Fitting a nanobody to a melon ribosomal RNA processing protein

The surface covered in this study is a mostly helical patch near the amino terminus of ribosomal RNA processing protein 1 homolog A-like from Cucumis melo, where polar, charged and hydrophobic side chains lie close together. The binder is a nanobody of 116 residues. No binding was measured; every structure and outcome described here is computed.

The target sequence, which may be one domain of the protein: MEEVVEGDQNFTSLVMLLAFFNKATRDKTLRVIIKIWLPTQTSLFVGDMKKLWNGLFYCVWHTNKVPVQSKIINRLASLLLHLNLLFTFQYFSVFLVTMHCEWVEIDALRLDKFYLLIRRFVHQFFALLKKHSWDLELCCRLVQVLEQRVFFTNDKFHGNGNGVSYQIASVFLKELRHFFPFGRKLSMSCSSHSFFQ

The starting nanobody: QVQLVESGGGLVRTGGSLRLSCAASGSLGDINLFKWYRQAPGLQREWIATILDERTKAYASSVEGRFTGSRENEETVYLYLNNLEPEDTAVYYCEVFLIERLKQYWGQGTQVTVSS

In silico complex, binder last:
């Protein structure tokens, strides 16, 4: 018999508390998930990660004050820099799935905060890749996630969320230009090569 | 330091009922929840109930409808065992989960024996 670490037990308890009707309980639970529990995880079953993201989505959904919205969004996105690397790809991949599935439920009053959420997640993922010196394997894994979840998804499962894939793609391209101002870099390379004929 | 003491176990006939108690002492923090487990001879410990408060509870399918948990106050939970069968014979354990430390504390258990 191995150790007593019951990840499934802690997960079930945390998800129950994250969905609790009392705001103080939800807020404390969210802090524990972000600061303590998620950083110690290496993987979850896909179904469990989806349940977690439904709870996290609910936490963002209920924030009404702009300073509170920005704080929660930035904390969720900054986790991309603090999680186990492979787990980060799972966390990000299921984030994208959740945005597609829940997009039709987002009314006009809430759209701005969910656009911010998408922008911060994409930004922090590029920051993660930069931290790893744009490692080819990690970049290829990101491309695979985007192909599966954004660019080449089967739209039959999106409902009326037709625009969300274009929003994610637009944010991705904007952040890519931010991290790779191609014109300046290419110009320097071309100059260097012509002197070594 | 948290300590848990279970009580209320005993010998009962098939179809009978028992009330188990779990009393906690020590600092439980602001947010916690209680769980009930049982372990029959030769088997692994089985989760049977989770109790946050009177409105928020969960049960294993093996006991749903027959067992009911309740929380009297911050330190005390009960498990009402109804329509007991010989297969319910086990040591019943209480656990408290403290959210702020992701930490579990266990009691020593109370024996429930269901005779034919």
């Amino acid at each position: 018999m191995e150790e007593v670490v019951e990840g499934d037990q802690n997960f079930t308890s945390l998800v129950m508390l994250l969905a609790f009707f009392n705001k103080a309980t939800r807020d404390k639970t969210l802090r524990v998930i972000i600061k303590i529990w998620l950083p110690t995880q290496t993987s979850l079953f896909v179904g469990d990660m989806k349940k977690l993201w439904n709870g996290l989505f609910y936490c963002v959904w209920h924030t009404n004050k702009v300073p509170v919205q920005s704080k929660i969004i930035n904390r969720l996105a900054s986790l991309l820099l603090h999680l186990n690397l492979l787990f980060t790809f799972q966390y990000f991949s299921v984030f994208l799935v959740t945005m597609h599935c829940e997009w039709v439920e987002i009314d006009a009053l809430r759209l701005d905060k969910f656009y911010l959420l998408i922008r911060r997640f994409v930004h922090q993922f590029f920051a993660l890749l930069k931290k790893h010196s744009w490692d080819l394997e990690l970049c290829c894994r990101l491309v695979q996630v985007l192909e599966q979840r954004v660019f080449f998804t089967n739209d039959k499962f999106h409902g009326n969320g037709n625009g969300v894939s274009y929003q994610i793609a637009s944010v991705f391209l904007k952040e890519l230009r931010h991290f790779f101002p191609f014109g300046r870099k290419l110009s320097m390379s071309c100059s260097s090569h012509s002197f070594f004929q | 330091q948290v300590q848990l003491v279970e009580s209320g176990g005993g010998l009962v006939r098939t179809g009978g009922s028992l009330r188990l108690s779990c009393a906690a002492s020590g600092s439980l923090g602001d947010i916690n929840l209680f769980k009930w487990y049982r372990q029959a001879p030769g088997l692994q410990r089985e989760w049977i109930a989770t109790i946050l408060d009177e409105r928020t509870k969960a049960y294993a399918s093996s006991v749903e409808g027959r067992f009911t948990g309740s929380r009297e106050n911050e330190e005390t939970v009960y498990l009402y065992l109804n329509n007991l069968e010989p297969e319910d014979t086990a040591v019943y354990y209480c656990e408290v989960f403290l959210i702020e430390r992701l930490k579990q504390y266990w009691g020593q258990g109370t024996q429930v024996t269901v005779s034919s």

Residues are numbered sequentially along each chain, without an antibody numbering scheme. Each candidate is made from the incumbent, the best design so far, and compared with it. The first incumbent is the starting nanobody, which has no reliable predicted position on the target and thus no contacts that can be trusted.

The first candidate combines Leu33Tyr in the binder's CDR1 loop with Asp53Thr in CDR2. Relative to the incumbent, the pair is predicted to disfavor complex formation. It adds an aromatic ring and removes a negative charge, but the placement stays uncertain, and neither swap can be blamed alone. Both are dropped.

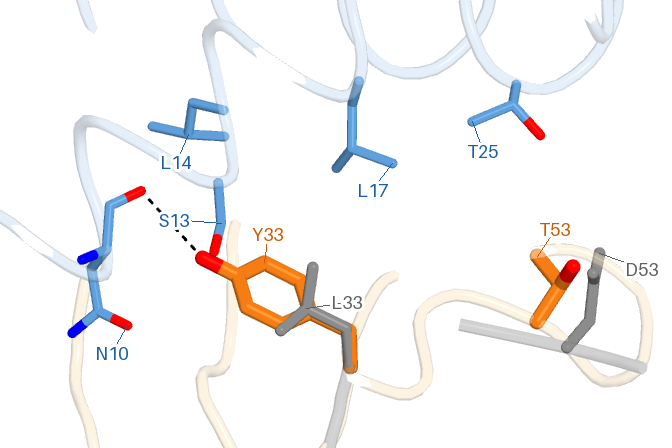
Leu33Tyr and Asp53Thr near target Asn10, Ser13, Leu14, Leu17 and Thr25, with the old binder laid onto the new pose, old side chains gray, new ones orange and target residues blue. Throughout, dashed lines are the polar contacts of just the one model drawn; the text counts only contacts that most of the models share.

Asp30Arg reverses a charge in CDR1, where the aspartate has no established partner. For this variant, predicted affinity falls. The arginine has no dependable position either, so contacts offer no explanation. Asp30 stays.

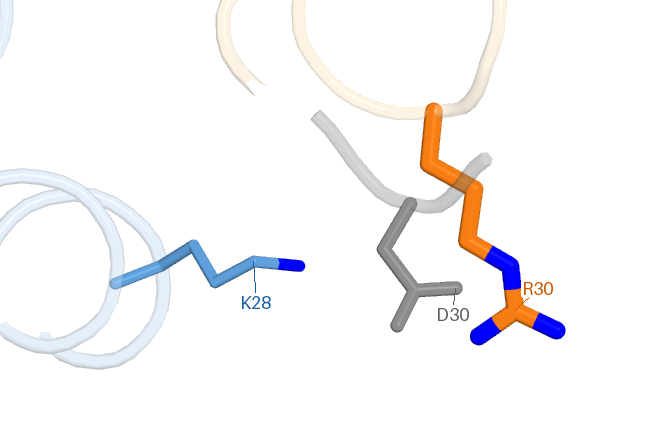
Asp30Arg beside target Lys28.

Leu102Gly removes a hydrophobic side chain from CDR3. The computed binding outlook is likely negative, and the complex remains unresolved. Glycine offers little surface to bury and loosens the backbone, either of which might account for the loss. Leu102 is kept.

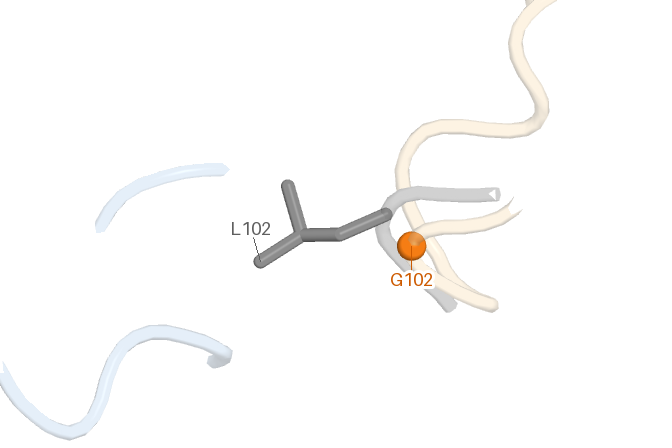
Leu102Gly, with the old binder laid onto the new pose and no target residue near enough to draw.

Arg55Ile trades a long, charged side chain in CDR2 for a branched hydrophobic one. In the model, the swap seems to leave complex formation unaffected. The nanobody still lacks a settled site, and the incumbent stands.

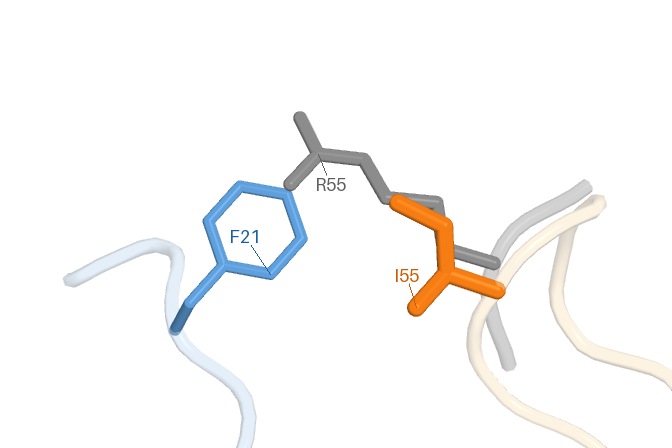
Arg55Ile beside target Phe21.

The next candidate makes two swaps in CDR3, Ile99Phe and Gln104His, each introducing a ring. Predicted affinity falls relative to the incumbent. With no trustworthy arrangement of the chains, the cost cannot be assigned to either position, and both swaps are discarded.

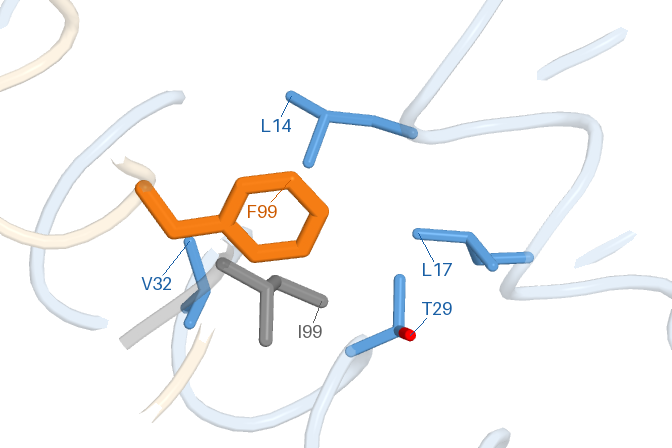
Ile99Phe among target Leu14, Leu17, Thr29 and Val32.

Ile99Tyr replaces the same isoleucine with no accompanying change. The modelled outlook for binding is likely negative. The placement is again uncertain, but this single swap suggests that a large aromatic side chain suits the position poorly. It is not adopted.

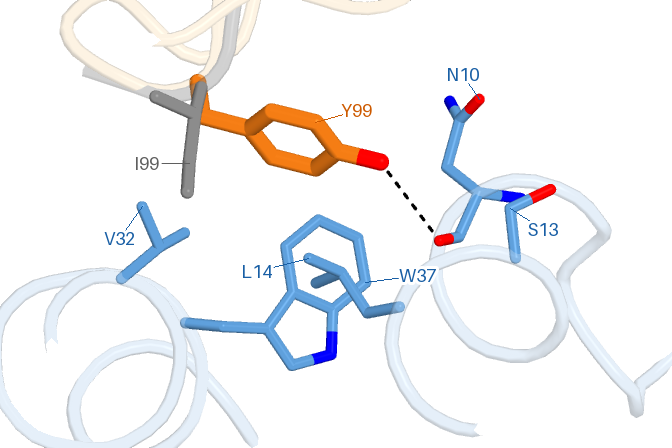
Ile99Tyr with target Asn10, Ser13, Leu14, Val32 and Trp37, the old binder laid onto the new pose.

Ile99Phe returns alongside Leu102Val, enlarging one hydrophobic CDR3 residue and shortening another. Together they are predicted to disfavor complex formation, and no reliable interface emerges. Both candidates carrying Phe99 have lost ground, though neither isolates it. The incumbent is unchanged.

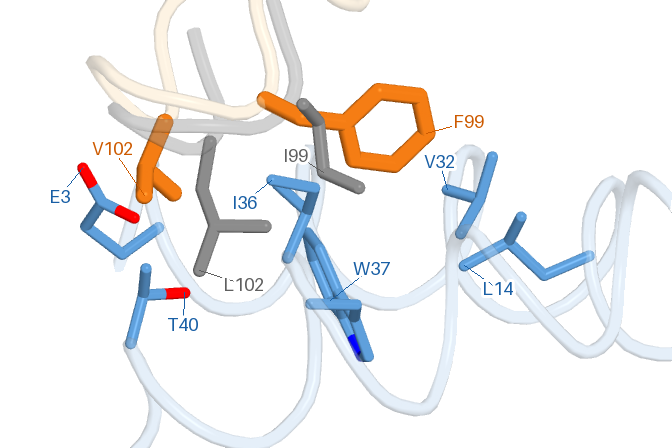
Ile99Phe and Leu102Val near target Leu14, Val32, Ile36 and Trp37, with the old binder laid onto the new pose.

Arg55Phe puts an aromatic ring in place of the CDR2 arginine, whose partners are unknown. Predicted affinity stays level. The phenylalanine makes no consistent contact with the target, and since isoleucine was also neutral, this position probably contributes little. Arg55 remains.

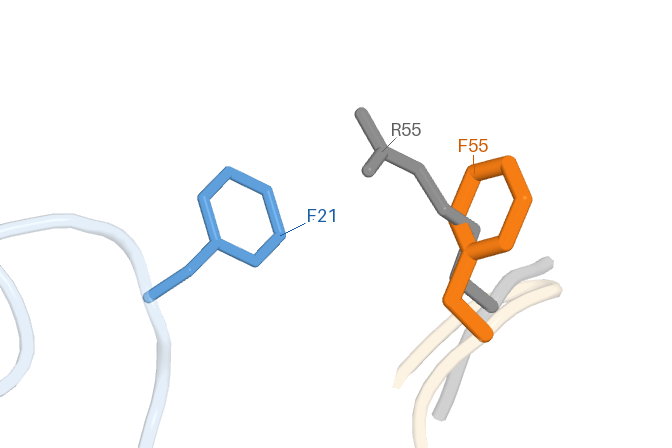
Arg55Phe beside target Phe21.

Lys35Thr shortens a CDR1 side chain and removes its positive charge. The computed binding outlook is likely negative. The lysine's reach or charge may be useful, but neither design is placed firmly enough to show how. The swap is dropped.

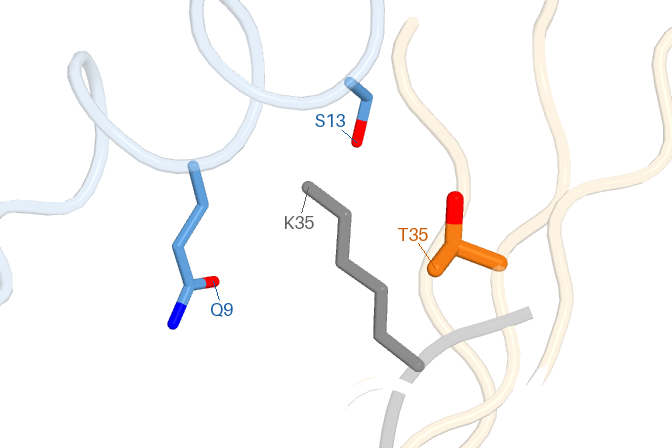
Lys35Thr with target Gln9 and Ser13.

Ile99Leu exchanges the CDR3 isoleucine, still without defined contacts, for its isomer. Relative to the incumbent, the swap is predicted to favor complex formation strongly. The nanobody now has a defined position, with Leu99 nestled against target Leu17, Lys28, Thr29 and Val32. Leucine branches one carbon farther from the backbone than isoleucine, which may let it fit this largely nonpolar site without the bulk of a ring. This candidate becomes the incumbent.

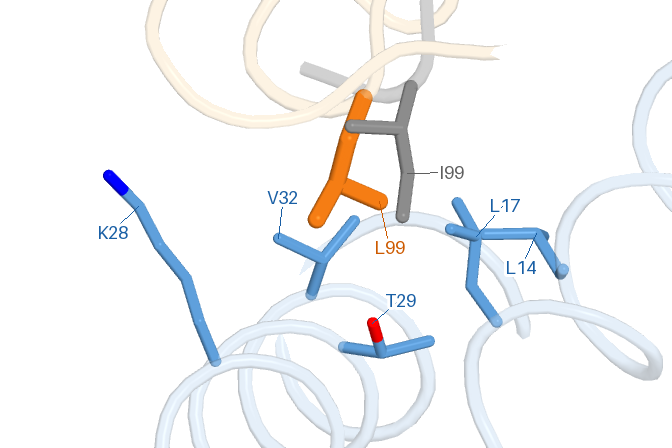
Ile99Leu among target Leu14, Leu17, Lys28, Thr29 and Val32.

Ala58Leu enlarges a CDR2 residue that only grazes target Met16. For this variant, predicted affinity stays level. The leucine rests more fully on Met16, but the binder's Lys35 loses a hydrogen bond to target Thr12. The added packing may be too peripheral to matter, or may be offset by that loss. Ala58 is retained.

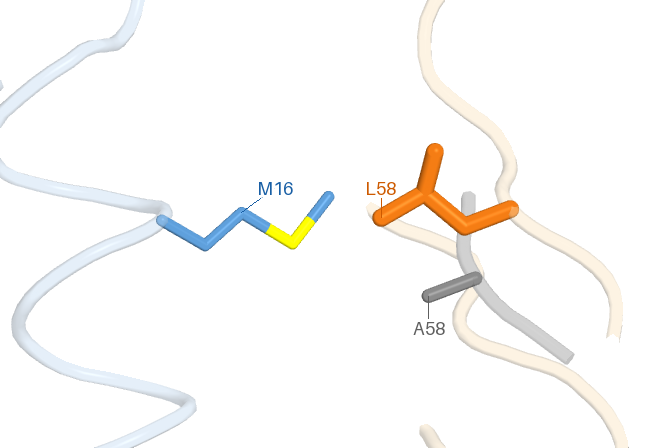
Ala58Leu beside target Met16.

Lys35Arg alters a binder residue that hydrogen bonds to target Thr12, Ser13 and the backbone of Gln9. The modelled binding outlook is likely positive. Arginine keeps the bonds to Ser13 and the Gln9 backbone, exchanges Thr12 for Asn10, and lies against Gln9. The binder's Trp47 also gains packing and a hydrogen bond with Gln9, while its Phe97 loses contact with target Leu14 and Leu17. The broad guanidinium group probably serves this polar stretch of helix better than a single amine, and the short threonine may simply have failed to reach it. Arg35 is carried forward.

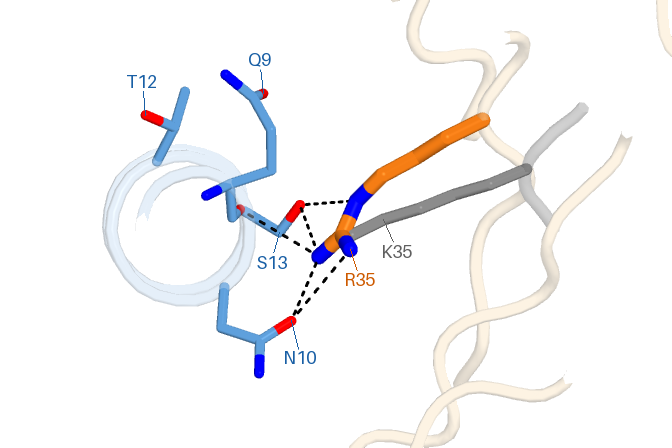
Lys35Arg with target Gln9, Asn10, Thr12 and Ser13.

Gln104Arg replaces a CDR3 glutamine that hydrogen bonds to target Asn10. The swap is predicted to disfavor complex formation strongly. Arg104 leans on target Gln9 instead. The binder's Arg35 loses its packing on Gln9 and its bond to Asn10, and its Trp47 loses the bond to Gln9, although Phe97 regains target Leu14. A second long, positive side chain probably crowds or repels Arg35 and disturbs the polar network. The incumbent holds.

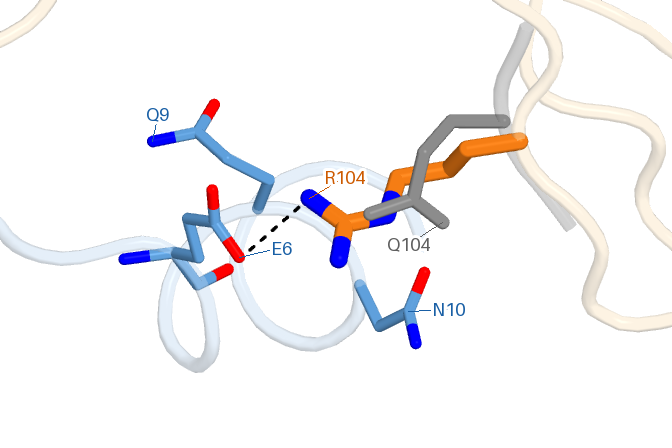
Gln104Arg with target Glu6, Gln9 and Asn10.

Asp53Asn and Leu99Arg come together. In the incumbent, Asp53 lies against target Phe20, and Leu99 against target Leu17, Lys28, Thr29 and Val32. Predicted affinity falls sharply, and the nanobody no longer has a reliable position. The likelier cause is Arg99, which would bring a positive charge into a largely nonpolar site beside a lysine, but a contribution from Asn53 cannot be excluded. Neither swap is kept.

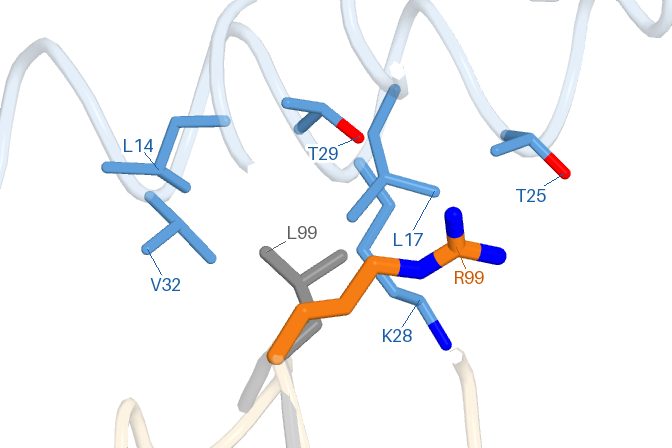
Leu99Arg among target Leu14, Leu17, Thr25, Lys28, Thr29 and Val32, with the variant laid onto the earlier design's pose.

Glu100Tyr changes a CDR3 glutamate that lies along target Lys28 and forms a salt bridge with it. The computed binding outlook is likely negative. Tyrosine only brushes target Val32, and renewed contact between binder Phe97 and target Leu14 does not make up the difference. The lost charge pairing is the probable reason, and Glu100 stays.

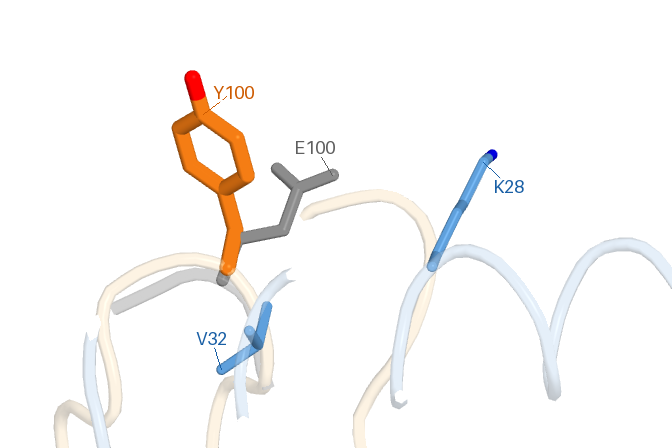
Glu100Tyr with target Lys28 and Val32.

The next candidate pairs Leu52Phe in CDR2 with Gln104Ser in CDR3. The leucine touches target Leu17 and Phe20, and the glutamine hydrogen bonds to target Asn10. Relative to the incumbent, the pair is predicted to favor complex formation. Phe52 keeps the leucine's partners and extends to target Met16, while Ser104 makes only slight contact with Asn10. Binder Leu33 lets go of target Ser13 and Leu17, and binder Thr50 of Met16. The ring may cover the hydrophobic patch more effectively, and serine may leave room for Arg35, but their effects cannot be separated. Both enter the incumbent.

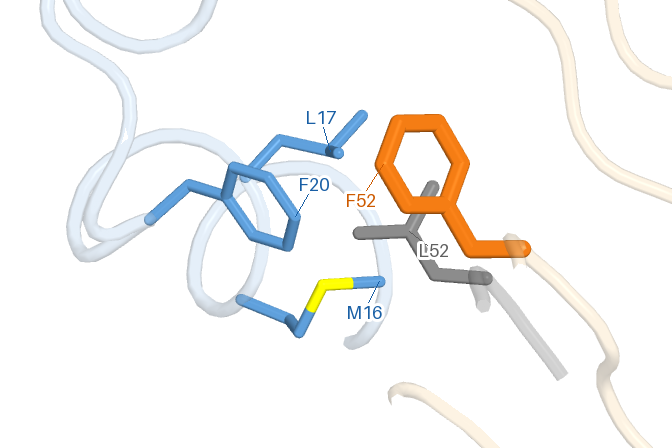
Leu52Phe with target Met16, Leu17 and Phe20.

Ala58Leu is tried in this new setting, where the alanine has no persistent contact with the target. Predicted affinity stays level. Leu58 again reaches target Met16 and binder Phe52 gains target Ser13, but binder Thr56 loses Met16. One contact with the methionine appears merely to replace another, and the swap is not adopted.

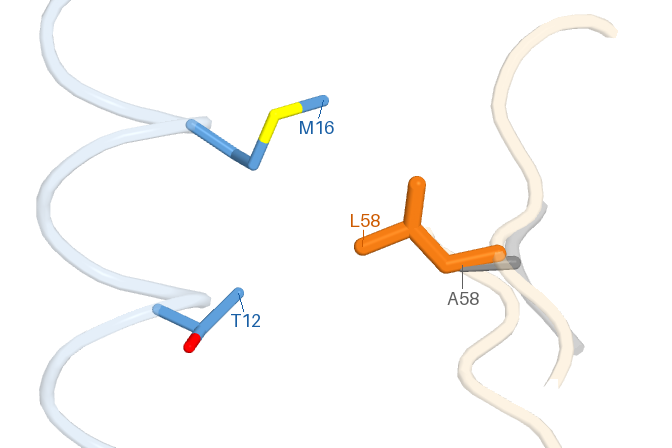
Ala58Leu with target Thr12 and Met16.

The best design overall carries Lys35Arg, Leu52Phe, Ile99Leu and Gln104Ser. It is predicted to bind far better than the starting nanobody, and its interface is modelled with confidence.

Its sequence: QVQLVESGGGLVRTGGSLRLSCAASGSLGDINLFRWYRQAPGLQREWIATIFDERTKAYASSVEGRFTGSRENEETVYLYLNNLEPEDTAVYYCEVFLLERLKSYWGQGTQVTVSS

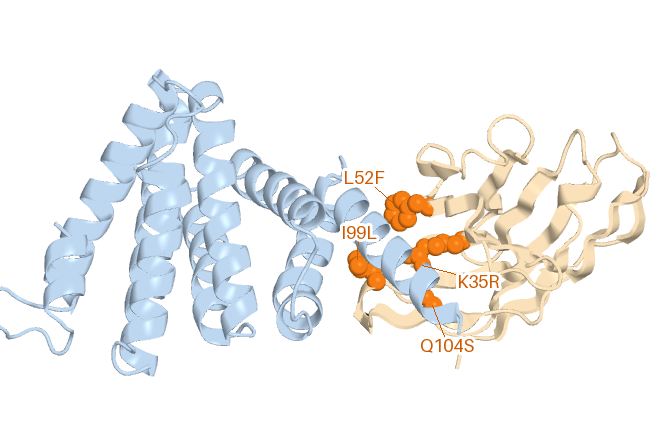
The whole final complex, with the target pale blue, the binder pale orange and the side chains that differ from the start as orange spheres.

The predictions favor a binder with aliphatic side chains in CDR3 to meet the target's hydrophobic surface. Leucine at binder position 99, against target Leu17, Lys28, Thr29 and Val32, gives the largest gain, and Leu102 covers target Leu14, Val32, Ile36 and Trp37. Nearby, target Met16, Leu17 and Phe20 accommodate an aromatic ring at binder position 52, supported by Thr56, although that ring was tested only together with Ser104.

Around these contacts, the models favor matched polar groups. Target Gln9, Asn10 and Ser13 suit a long hydrogen bond donor, arginine at binder position 35, with Trp47 and Phe97 packed alongside. Target Lys28 suits acidic partners at binder positions 30 and 100, and its salt bridge with Asp30 may explain why arginine fared poorly there. Binder Ile31 rests on target Thr25 and Lys28, while framework Tyr37 and Trp106 meet target Val5 and Glu6, respectively.

Added hydrophobic surface at binder positions 55 and 58 brings no predicted benefit. The predictions argue against rings or a positive charge at 99, shorter side chains at 35 or 102, loss of the acids at 30 and 100, and an arginine at 104, where a small serine is tolerated.